# A nanobody interface with an LprI-like domain protein

The target is the lysozyme inhibitor LprI-like N-terminal domain-containing protein.

Target sequence: MHHQPWIFGLAVTLLLGVGGGSSAARAAPLDCSHIELSEQVDRCAQQDKERADNALNQSYQALLERVHNLYPRSLLQEQEYLGKLKNAQRAWIKYRDSTCVLEAFEVAPGKPAHVTLINRCVTRLSNERSRYLEQLLPQ

Starting nanobody (VHH) binder, numbered sequentially along the chain: EVQLVESGGGLVQTGGSLRLSCTASGSIFSFVLMGWYRQVPGTQYELVAGISSSGSAKYEDSVKGRFTISRDNAKNTLYLQMNSLKPEDTGMYYCAGEDVRGYEDSWGQGTQVTVSS

Folding the sequences together gives this model.
Amino acid sequence: MHHQPWIFGLAVTLLLGVGGGSSAARAAPLDCSHIELSEQVDRCAQQDKERADNALNQSYQALLERVHNLYPRSLLQEQEYLGKLKNAQRAWIKYRDSTCVLEAFEVAPGKPAHVTLINRCVTRLSNERSRYLEQLLPQ
Amino acid sequence: EVQLVESGGGLVQTGGSLRLSCTASGSIFSFVLMGWYRQVPGTQYELVAGISSSGSAKYEDSVKGRFTISRDNAKNTLYLQMNSLKPEDTGMYYCAGEDVRGYEDSWGQGTQVTVSS
């Protein structure tokens, strides 16, 4: 049985919202600069969220590589920094997801507008986090 | 969740060699940084070698020149080639990966390496 001494997981499980049900979306290219239908609003919000998620992951990945390169002869210093960084990122993910659920409170769950409010909030907060991560350990 | 499974441990005499393998159940690109850790029972885990997705490798001082970490992205496999083994290399060896999204790290169940004098 392995242990993860550097991770004391209070929130082992994540609430990743929509799991694997991606069957719908390969519709014709959507023009998010010209929206006429409510369905298009919702699809564009989802695209923005996916783009923001990808940008966040890229910023985090680039930061992990900068940390790895910053301490070329000290695995211990690298591991100490990475531990603090991971704790901060996981705490931030919980903050983002909880905040976005709060911001969608006034629209009933199950309505498309509820999901759209969450997606817009996630987009906003994730883009802000990406900019913060990109400023850490300037190249 | 991507699962990691180690193999290749065993009993070997001082000066011998072993090659550890760690196979991911999904894409190894789920991890930016991967590494091998070891533990003697009753002690803390020690990061022995780490490797980035670009292949930049880093080693703990006591294994430099003897151990080589590598990753084969096409096979979703991380390797640790261990040469010139010493009794102090004895321990349980774990493969671990740093999630690109910042979620929980993945760890294998471990493979025992025992180096007899």
């Amino acid at each position: 049985m392995h242990h993860q001494p550097w991770i004391f997981g209070l929130a082992v499980t994540l609430l990743l919202g929509v799991g694997g049900g991606s069957s719908a979306a390969r519709a014709a290219p959507l023009d998010c600069s010209h929206i006429e239908l409510s369905e298009q609003v919702d699809r564009c919000a989802q695209q923005d969220k996916e783009r923001a998620d990808n940008a966040l992951n890229q910023s985090y990945q680039a930061l992990l590589e900068r940390v790895h390169n910053l301490y070329p002869r000290s695995l211990l210093q690298e591991q100490e920094y990475l531990g603090k960084l991971k704790n901060a990122q996981r705490a931030w993910i919980k903050y983002r997801d909880s905040t976005c659920v709060l911001e969608a409170f006034e629209v009933a769950p199950g309505k498309p507008a509820h999901v759209t409010l969450i997606n817009r909030c996630v987009t906003r907060l994730s883009n802000e986090r990406s900019r913060y991560l990109e400023q850490l350990l300037p190249q | 969740e991507v699962q990691l499974v180690e193999s290749g441990g065993g009993l070997v005499q001082t000066g011998g060699s072993l090659r550890l393998s760690c196979t991911a159940s999904g894409s190894i690109f789920s991890f930016v940084l991967m590494g091998w850790y070891r533990q003697v029972p009753g002690t803390q885990y020690e990061l022995v070698a780490g490797i980035s997705s670009s292949g930049s490798a880093k080693y703990e001082d006591s294994v430099k020149g003897r151990f080589t970490i590598s990753r084969d992205n096409a096979k979703n496999t991380l390797y640790l080639q261990m040469n010139s083994l010493k009794p102090e290399d004895t321990g349980m060896y774990y493969c671990a990966g740093e999630d690109v999204r910042g979620y929980e790290d993945s760890w294998g169940q471990g493979t025992q390496v025992t180096v007899s004098s």

All structures here are computed models, and all binding outcomes are predictions from them, not measurements.

## CDR2 and CDR3 against the target helices

Step 1 is K58L+Y103I. Binder K58 forms a salt bridge with target E78, hydrogen-bonds to the backbone of H68 and Y71, and rests against H68, P72 and L75. Binder Y103 touches target L14 and I93, and its backbone bonds to R90. In the prediction, the pair hurts binding, so the starting design remains the current lead. The variant cannot be placed reliably on the target. Leucine cannot make lysine's polar contacts, which may contribute.

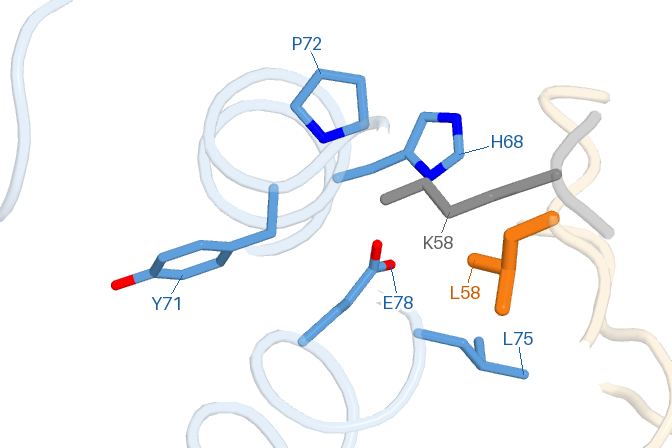
K58L beside target H68, Y71, L75 and E78, with the old side chain gray, the new one orange and target residues blue. Throughout, dashed lines are the polar contacts of just the one model drawn; a bond that most other predictions lack is treated as absent in the text.

Step 2, Y103W+D105F, replaces the same tyrosine along with binder D105, which touches target W6 and I7 and forms salt bridges with K86 and R90. The model shows essentially unaltered binding, and the lead stays. With no dependable pose, it is unclear whether the substitutions are both tolerated or offset each other.

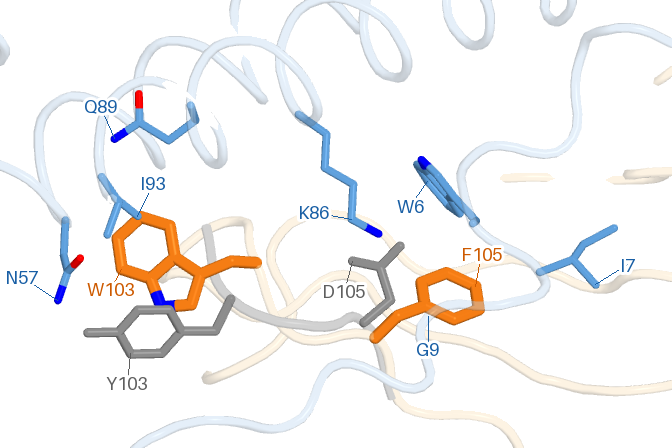
Y103W+D105F with target W6, I7, K86 and I93.

Step 3 is G102D+E104K. The backbone of binder G102 hydrogen-bonds to target R90, while binder E104 only grazes target G9 and R90. The pair improves predicted binding and becomes the current lead.

Neither new residue makes a firm contact, but the binder shifts. Its E98 and V100 now meet target Y60, and the V100 backbone bonds to target N57. Binder E98 loses its salt bridge to target K86, D105 its bridge to target R90, and R101 its contact with target N57. The gain may come from this reseating of CDR3.

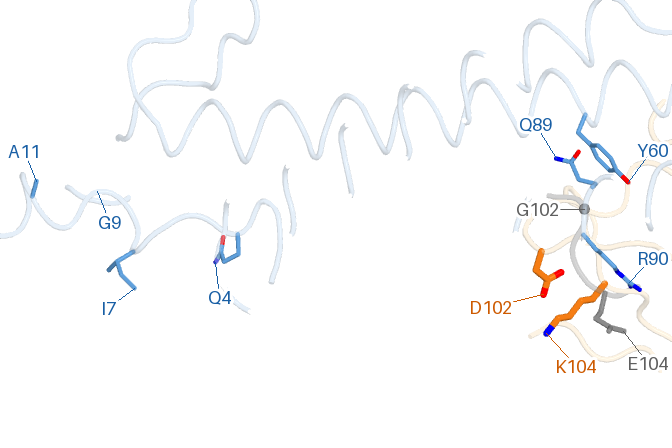
G102D+E104K with target G9, Y60, Q89 and R90.

Step 4 is S56T+D99I. Binder S56 hydrogen-bonds to target H68 through both backbone and side chain, and binder D99 has no lasting contact. Compared with the current lead, the pair produces tighter modeled binding and is carried forward. T56 keeps the backbone bond and packs against target H68, plausibly using its extra methyl group. I99 finds no steady partner, and binder V100 loses its bond to target N57. Either substitution could account for the gain.

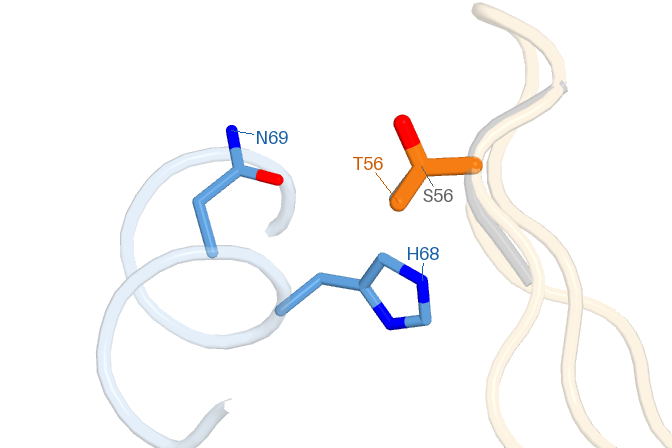
S56T beside target H68 and N69, with the old binder laid onto the new pose.

Step 5 is E98Y+Y103F+K104G. Binder E98 hydrogen-bonds to target Y60 and lies against Y60 and K86. Binder Y103 now sits on target Y60, Q89 and I93, with a hydrogen bond to Q89, while binder K104 has no stable contact. Introduced into the current lead, the three produce a predicted gain in binding, and all are kept.

Y98 lies against target L82 and K86, F103 adds target L56 to its packing partners, and G104 just brushes target K86 and R90. Binder framework residues Y37, Y45 and L47 also gain contacts with target Q79. The two rings probably suit these largely nonpolar surfaces, which include the hydrocarbon stem of K86, though no single substitution can be credited.

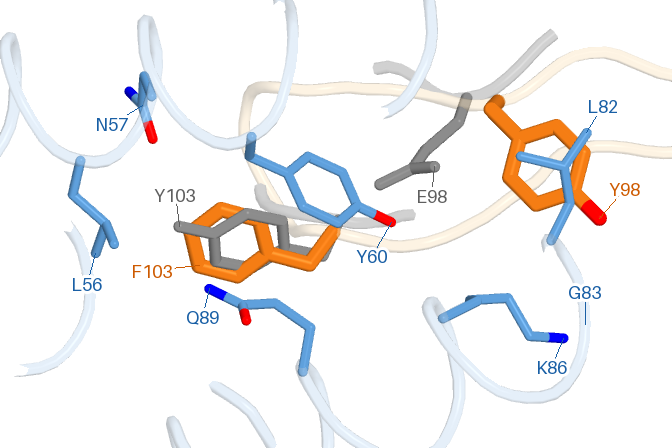
E98Y+Y103F with target L56, Y60, L82, K86 and Q89.

## Binder positions 50 and 56 and the CDR3 loop

Step 6 is G50S+F103L. Binder G50 lightly touches target H68, and binder F103 covers target L56, Y60, Q89 and I93. The pair badly hurts predicted binding and is dropped. No reliable pose emerges, so crowding at position 50 and loss of the ring at 103 are only possible explanations.

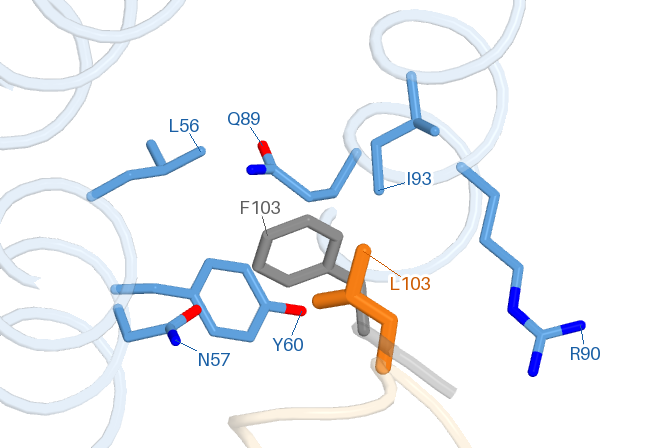
F103L with target L56, Y60, Q89 and I93.

Step 7 is G50H+V100G+D105W. Besides the same glycine, it replaces binder V100, which rests on target N57, Y60 and Q61, and binder D105, which pairs with target K86. The model reports severely impaired binding, and the lead is unchanged. The variant's placement is uncertain. Added bulk, lost valine packing and the missing negative charge could each contribute.

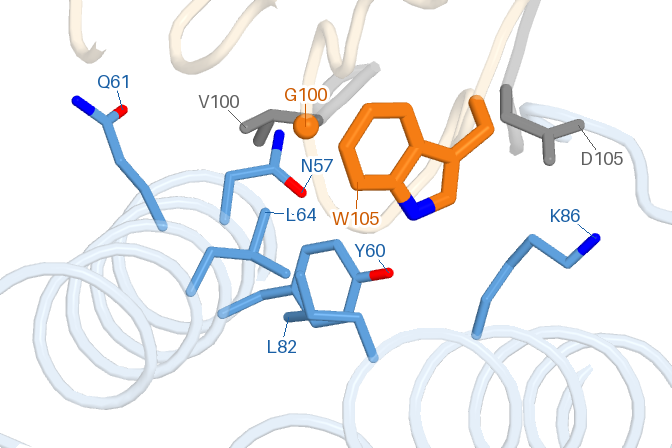
V100G+D105W near target N57, Y60, Q61 and K86, with the variant laid onto the earlier design's pose.

Step 8 is T56I+F103L. Binder T56 holds target H68, and binder F103 occupies the patch around target L56 and Y60. The pair greatly weakens predicted binding and is not kept.

I56 retains the H68 contacts and adds target N69. L103 gains contacts with target R90 but no longer reaches L56. Elsewhere, binder L33 loses target L64, and binder Y37 and Y45 lose target Q79. F103L is shared with step 6, which suggests that leucine is a poor stand-in for the flat ring.

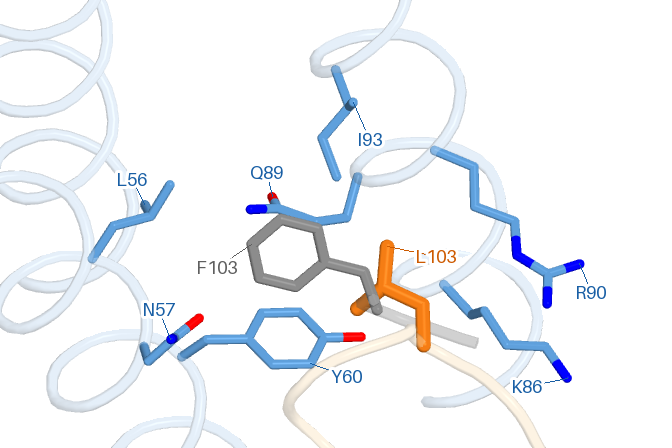
F103L with target L56, Y60, Q89, R90 and I93.

## The CDR1 and CDR2 side

Step 9 is K58E+Y59F. Binder K58 still pairs with target E78 and bonds to the backbone of H68 and Y71, while binder Y59 only skims target L75. Against the current lead, the pair produces much looser computed binding and is discarded. There is no trustworthy pose, but the charge reversal is a likely cause. Glutamate would repel target E78 and, like leucine in step 1, cannot donate lysine's hydrogen bonds.

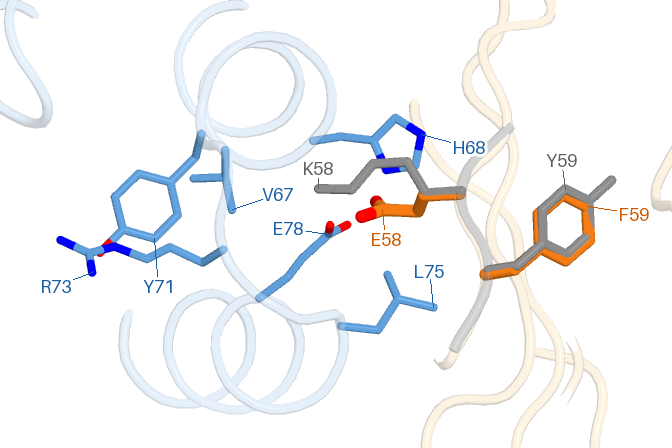
K58E+Y59F near target H68, Y71, L75 and E78, with the variant laid onto the earlier design's pose.

Step 10 is V32H+Y59W+V100H. Binder V32 sits against target Q61, L64 and E65, binder Y59 at the edge of target L75, and binder V100 against target N57, Y60 and Q61. Introduced into the current lead, the set produces a large predicted loss in binding and is left behind. The model settles on no clear pose. All three side chains grow, and the two valine sites may lack room for a more polar ring.

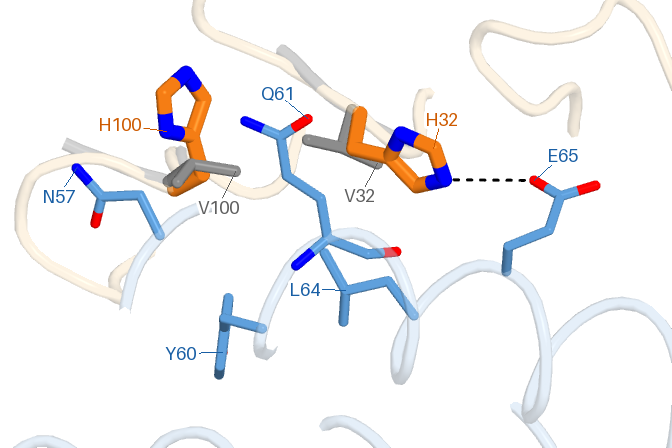
V32H+V100H with target N57, Y60, Q61, L64 and E65.

## Binder positions 53, 98 and 103

Step 11 is Y98I+F103Y. Binder Y98 contacts target L82 and K86, and binder F103 contacts target L56, Y60, Q89 and I93. In the prediction, the pair sharply hurts binding, so the lead stands.

I98 touches target L64 and L82 but misses K86, and Y103 misses target L56. Binder D105 also stops packing against target K86, while binder K58 gains target P72. Poorer coverage of K86 and L56 may explain the result.

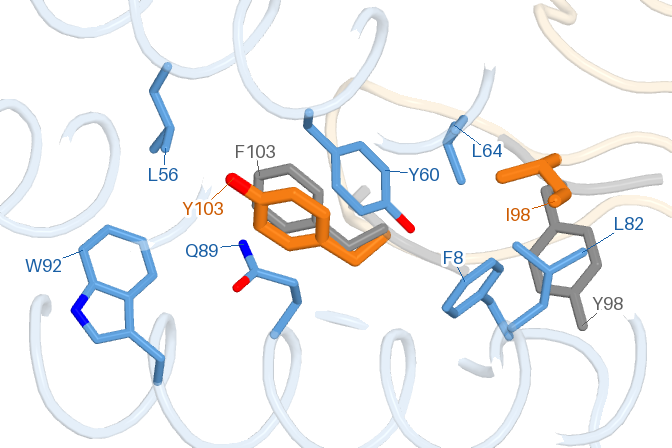
Y98I+F103Y with target L56, Y60, L64, L82 and Q89.

Step 12, S53G+F103I, changes the same phenylalanine and binder S53, which is in marginal contact with target E65. The model gives strongly impaired binding, and neither substitution is kept.

G53 has no steady partner. I103 keeps target Y60 and Q89 but trades L56 and I93 for K86 and R90. Backbone bonds from binder Y45 and L47 to target Q79 are among the other losses. Like leucine, isoleucine seems too short to span the patch that phenylalanine covers.

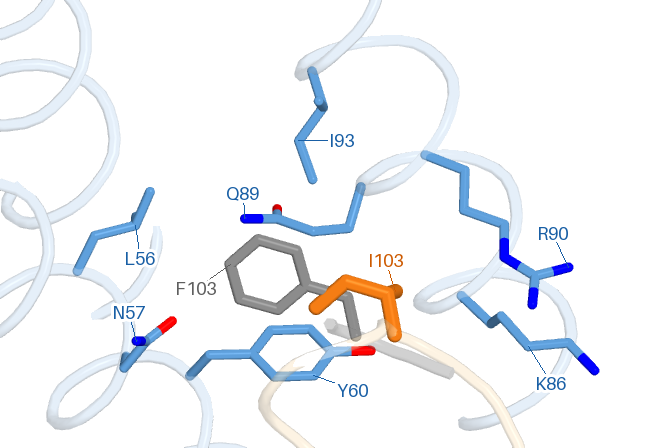
F103I with target L56, Y60, K86, Q89, R90 and I93.

Step 13 is S53R+Y98S, replacing the binder serine near target E65 and the tyrosine on target L82 and K86. The pair weakens predicted binding and is set aside. R53 hydrogen-bonds to target Q61 and S98 to target K86, but the ring's packing is gone. Binder Y37 also loses target Q79, and binder D102 a backbone bond to target R90. The new hydrogen bonds apparently do not compensate, perhaps because exposed polar groups bond about as well to water.

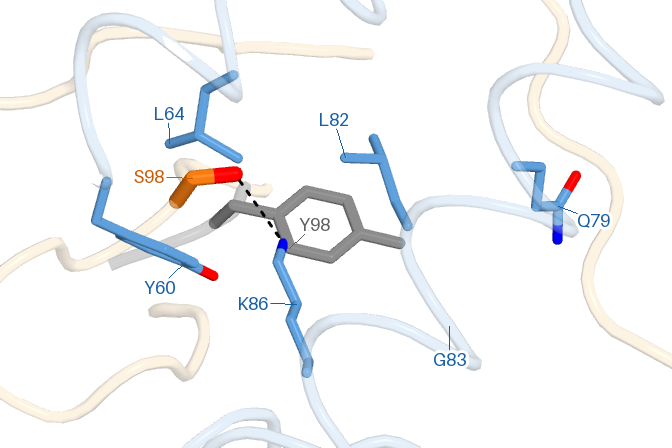
Y98S with target Y60, L64, Q79, L82 and K86.

Step 14 is Y98R+F103Y, again changing the binder rings that lie on target L82 and K86 and around target L56. Compared with the current lead, it produces looser modeled binding and is not adopted.

R98 keeps only target L82, and Y103 again misses target L56. Binder Y37 and S52 gain hydrogen bonds to target Q79 and E65, respectively, but the Q79 contacts acquired in step 5 disappear. This variant differs from that of step 11 only at position 98, so arginine costs less there than isoleucine. The contacts do not explain why.

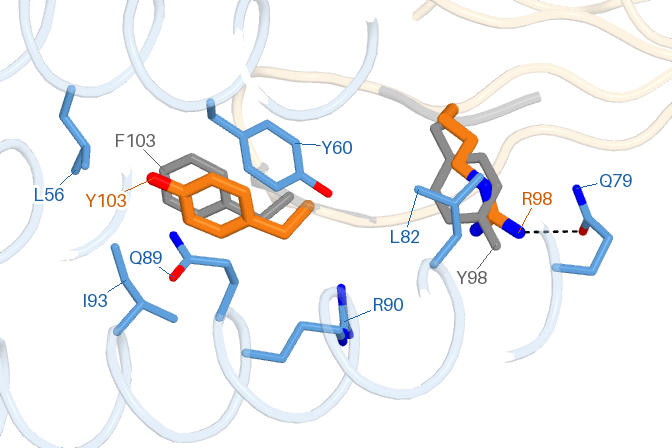
Y98R+F103Y with target L56, Y60, Q79, L82 and I93.

## CDR1 and CDR3 at the rim

Step 15 is F29S+I99Y+R101K. Binder F29 and R101 have no persistent target contact, and binder I99 only grazes target Y60. Introduced into the current lead, the three produce a predicted gain in binding, and the variant becomes the lead. S29 and K101 still lack steady partners, and Y99 likewise only grazes Y60, so direct contacts do not account for the gain. An effect on loop shape is possible.

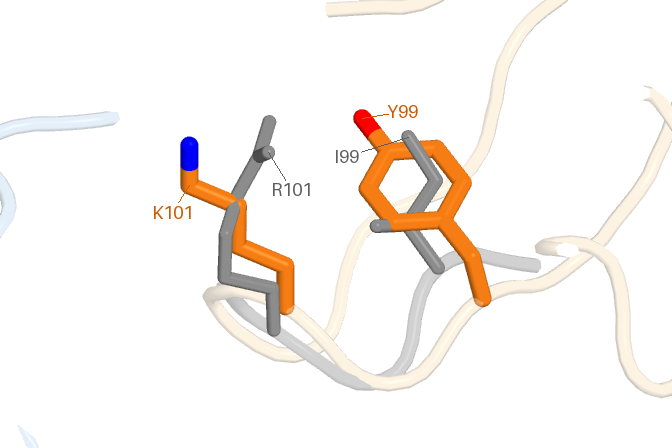
I99Y+R101K, with no target residue close enough to be drawn.

## The whole interface

The best design is the lead after step 15, built from steps 3, 4, 5 and 15. Relative to the start it carries F29S+S56T+E98Y+D99Y+R101K+G102D+Y103F+E104G. It is predicted to bind far better, and its interface is modeled with confidence.

Final sequence: EVQLVESGGGLVQTGGSLRLSCTASGSISSFVLMGWYRQVPGTQYELVAGISSSGTAKYEDSVKGRFTISRDNAKNTLYLQMNSLKPEDTGMYYCAGYYVKDFGDSWGQGTQVTVSS

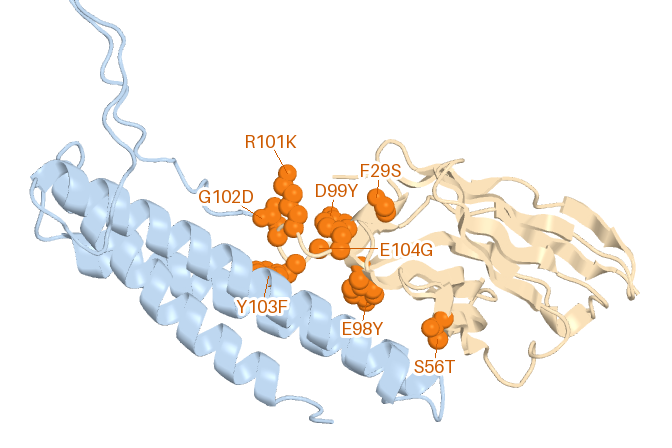
The whole final complex, with the target pale blue, the binder pale orange and side chains that differ from the start as orange spheres.

Every step combines substitutions, so preferences at single positions are inferences. In CDR3, the predictions favor phenylalanine at 103, spanning target L56, Y60, Q89 and I93, and tyrosine at 98, lying on target L82 and K86. Binder D105 supplies a negative charge for target K86, although step 2 suggests that it is not always essential.

In CDR2, they favor lysine at 58, opposite target E78, and threonine at 56, against target H68. Compact nonpolar side chains at binder V32, L33 and V100 cover the helical surface from target N57 to H68, while binder Y37, Y45 and L47 hold target Q79.

The predictions argue against leucine or isoleucine at binder position 103, or a return to tyrosine there. They also disfavor combinations that remove the ring at 98, remove or reverse the charge at 58, enlarge G50, or put histidine at 32 and 100. New hydrogen bonds do not appear to repay the loss of aromatic packing on this target.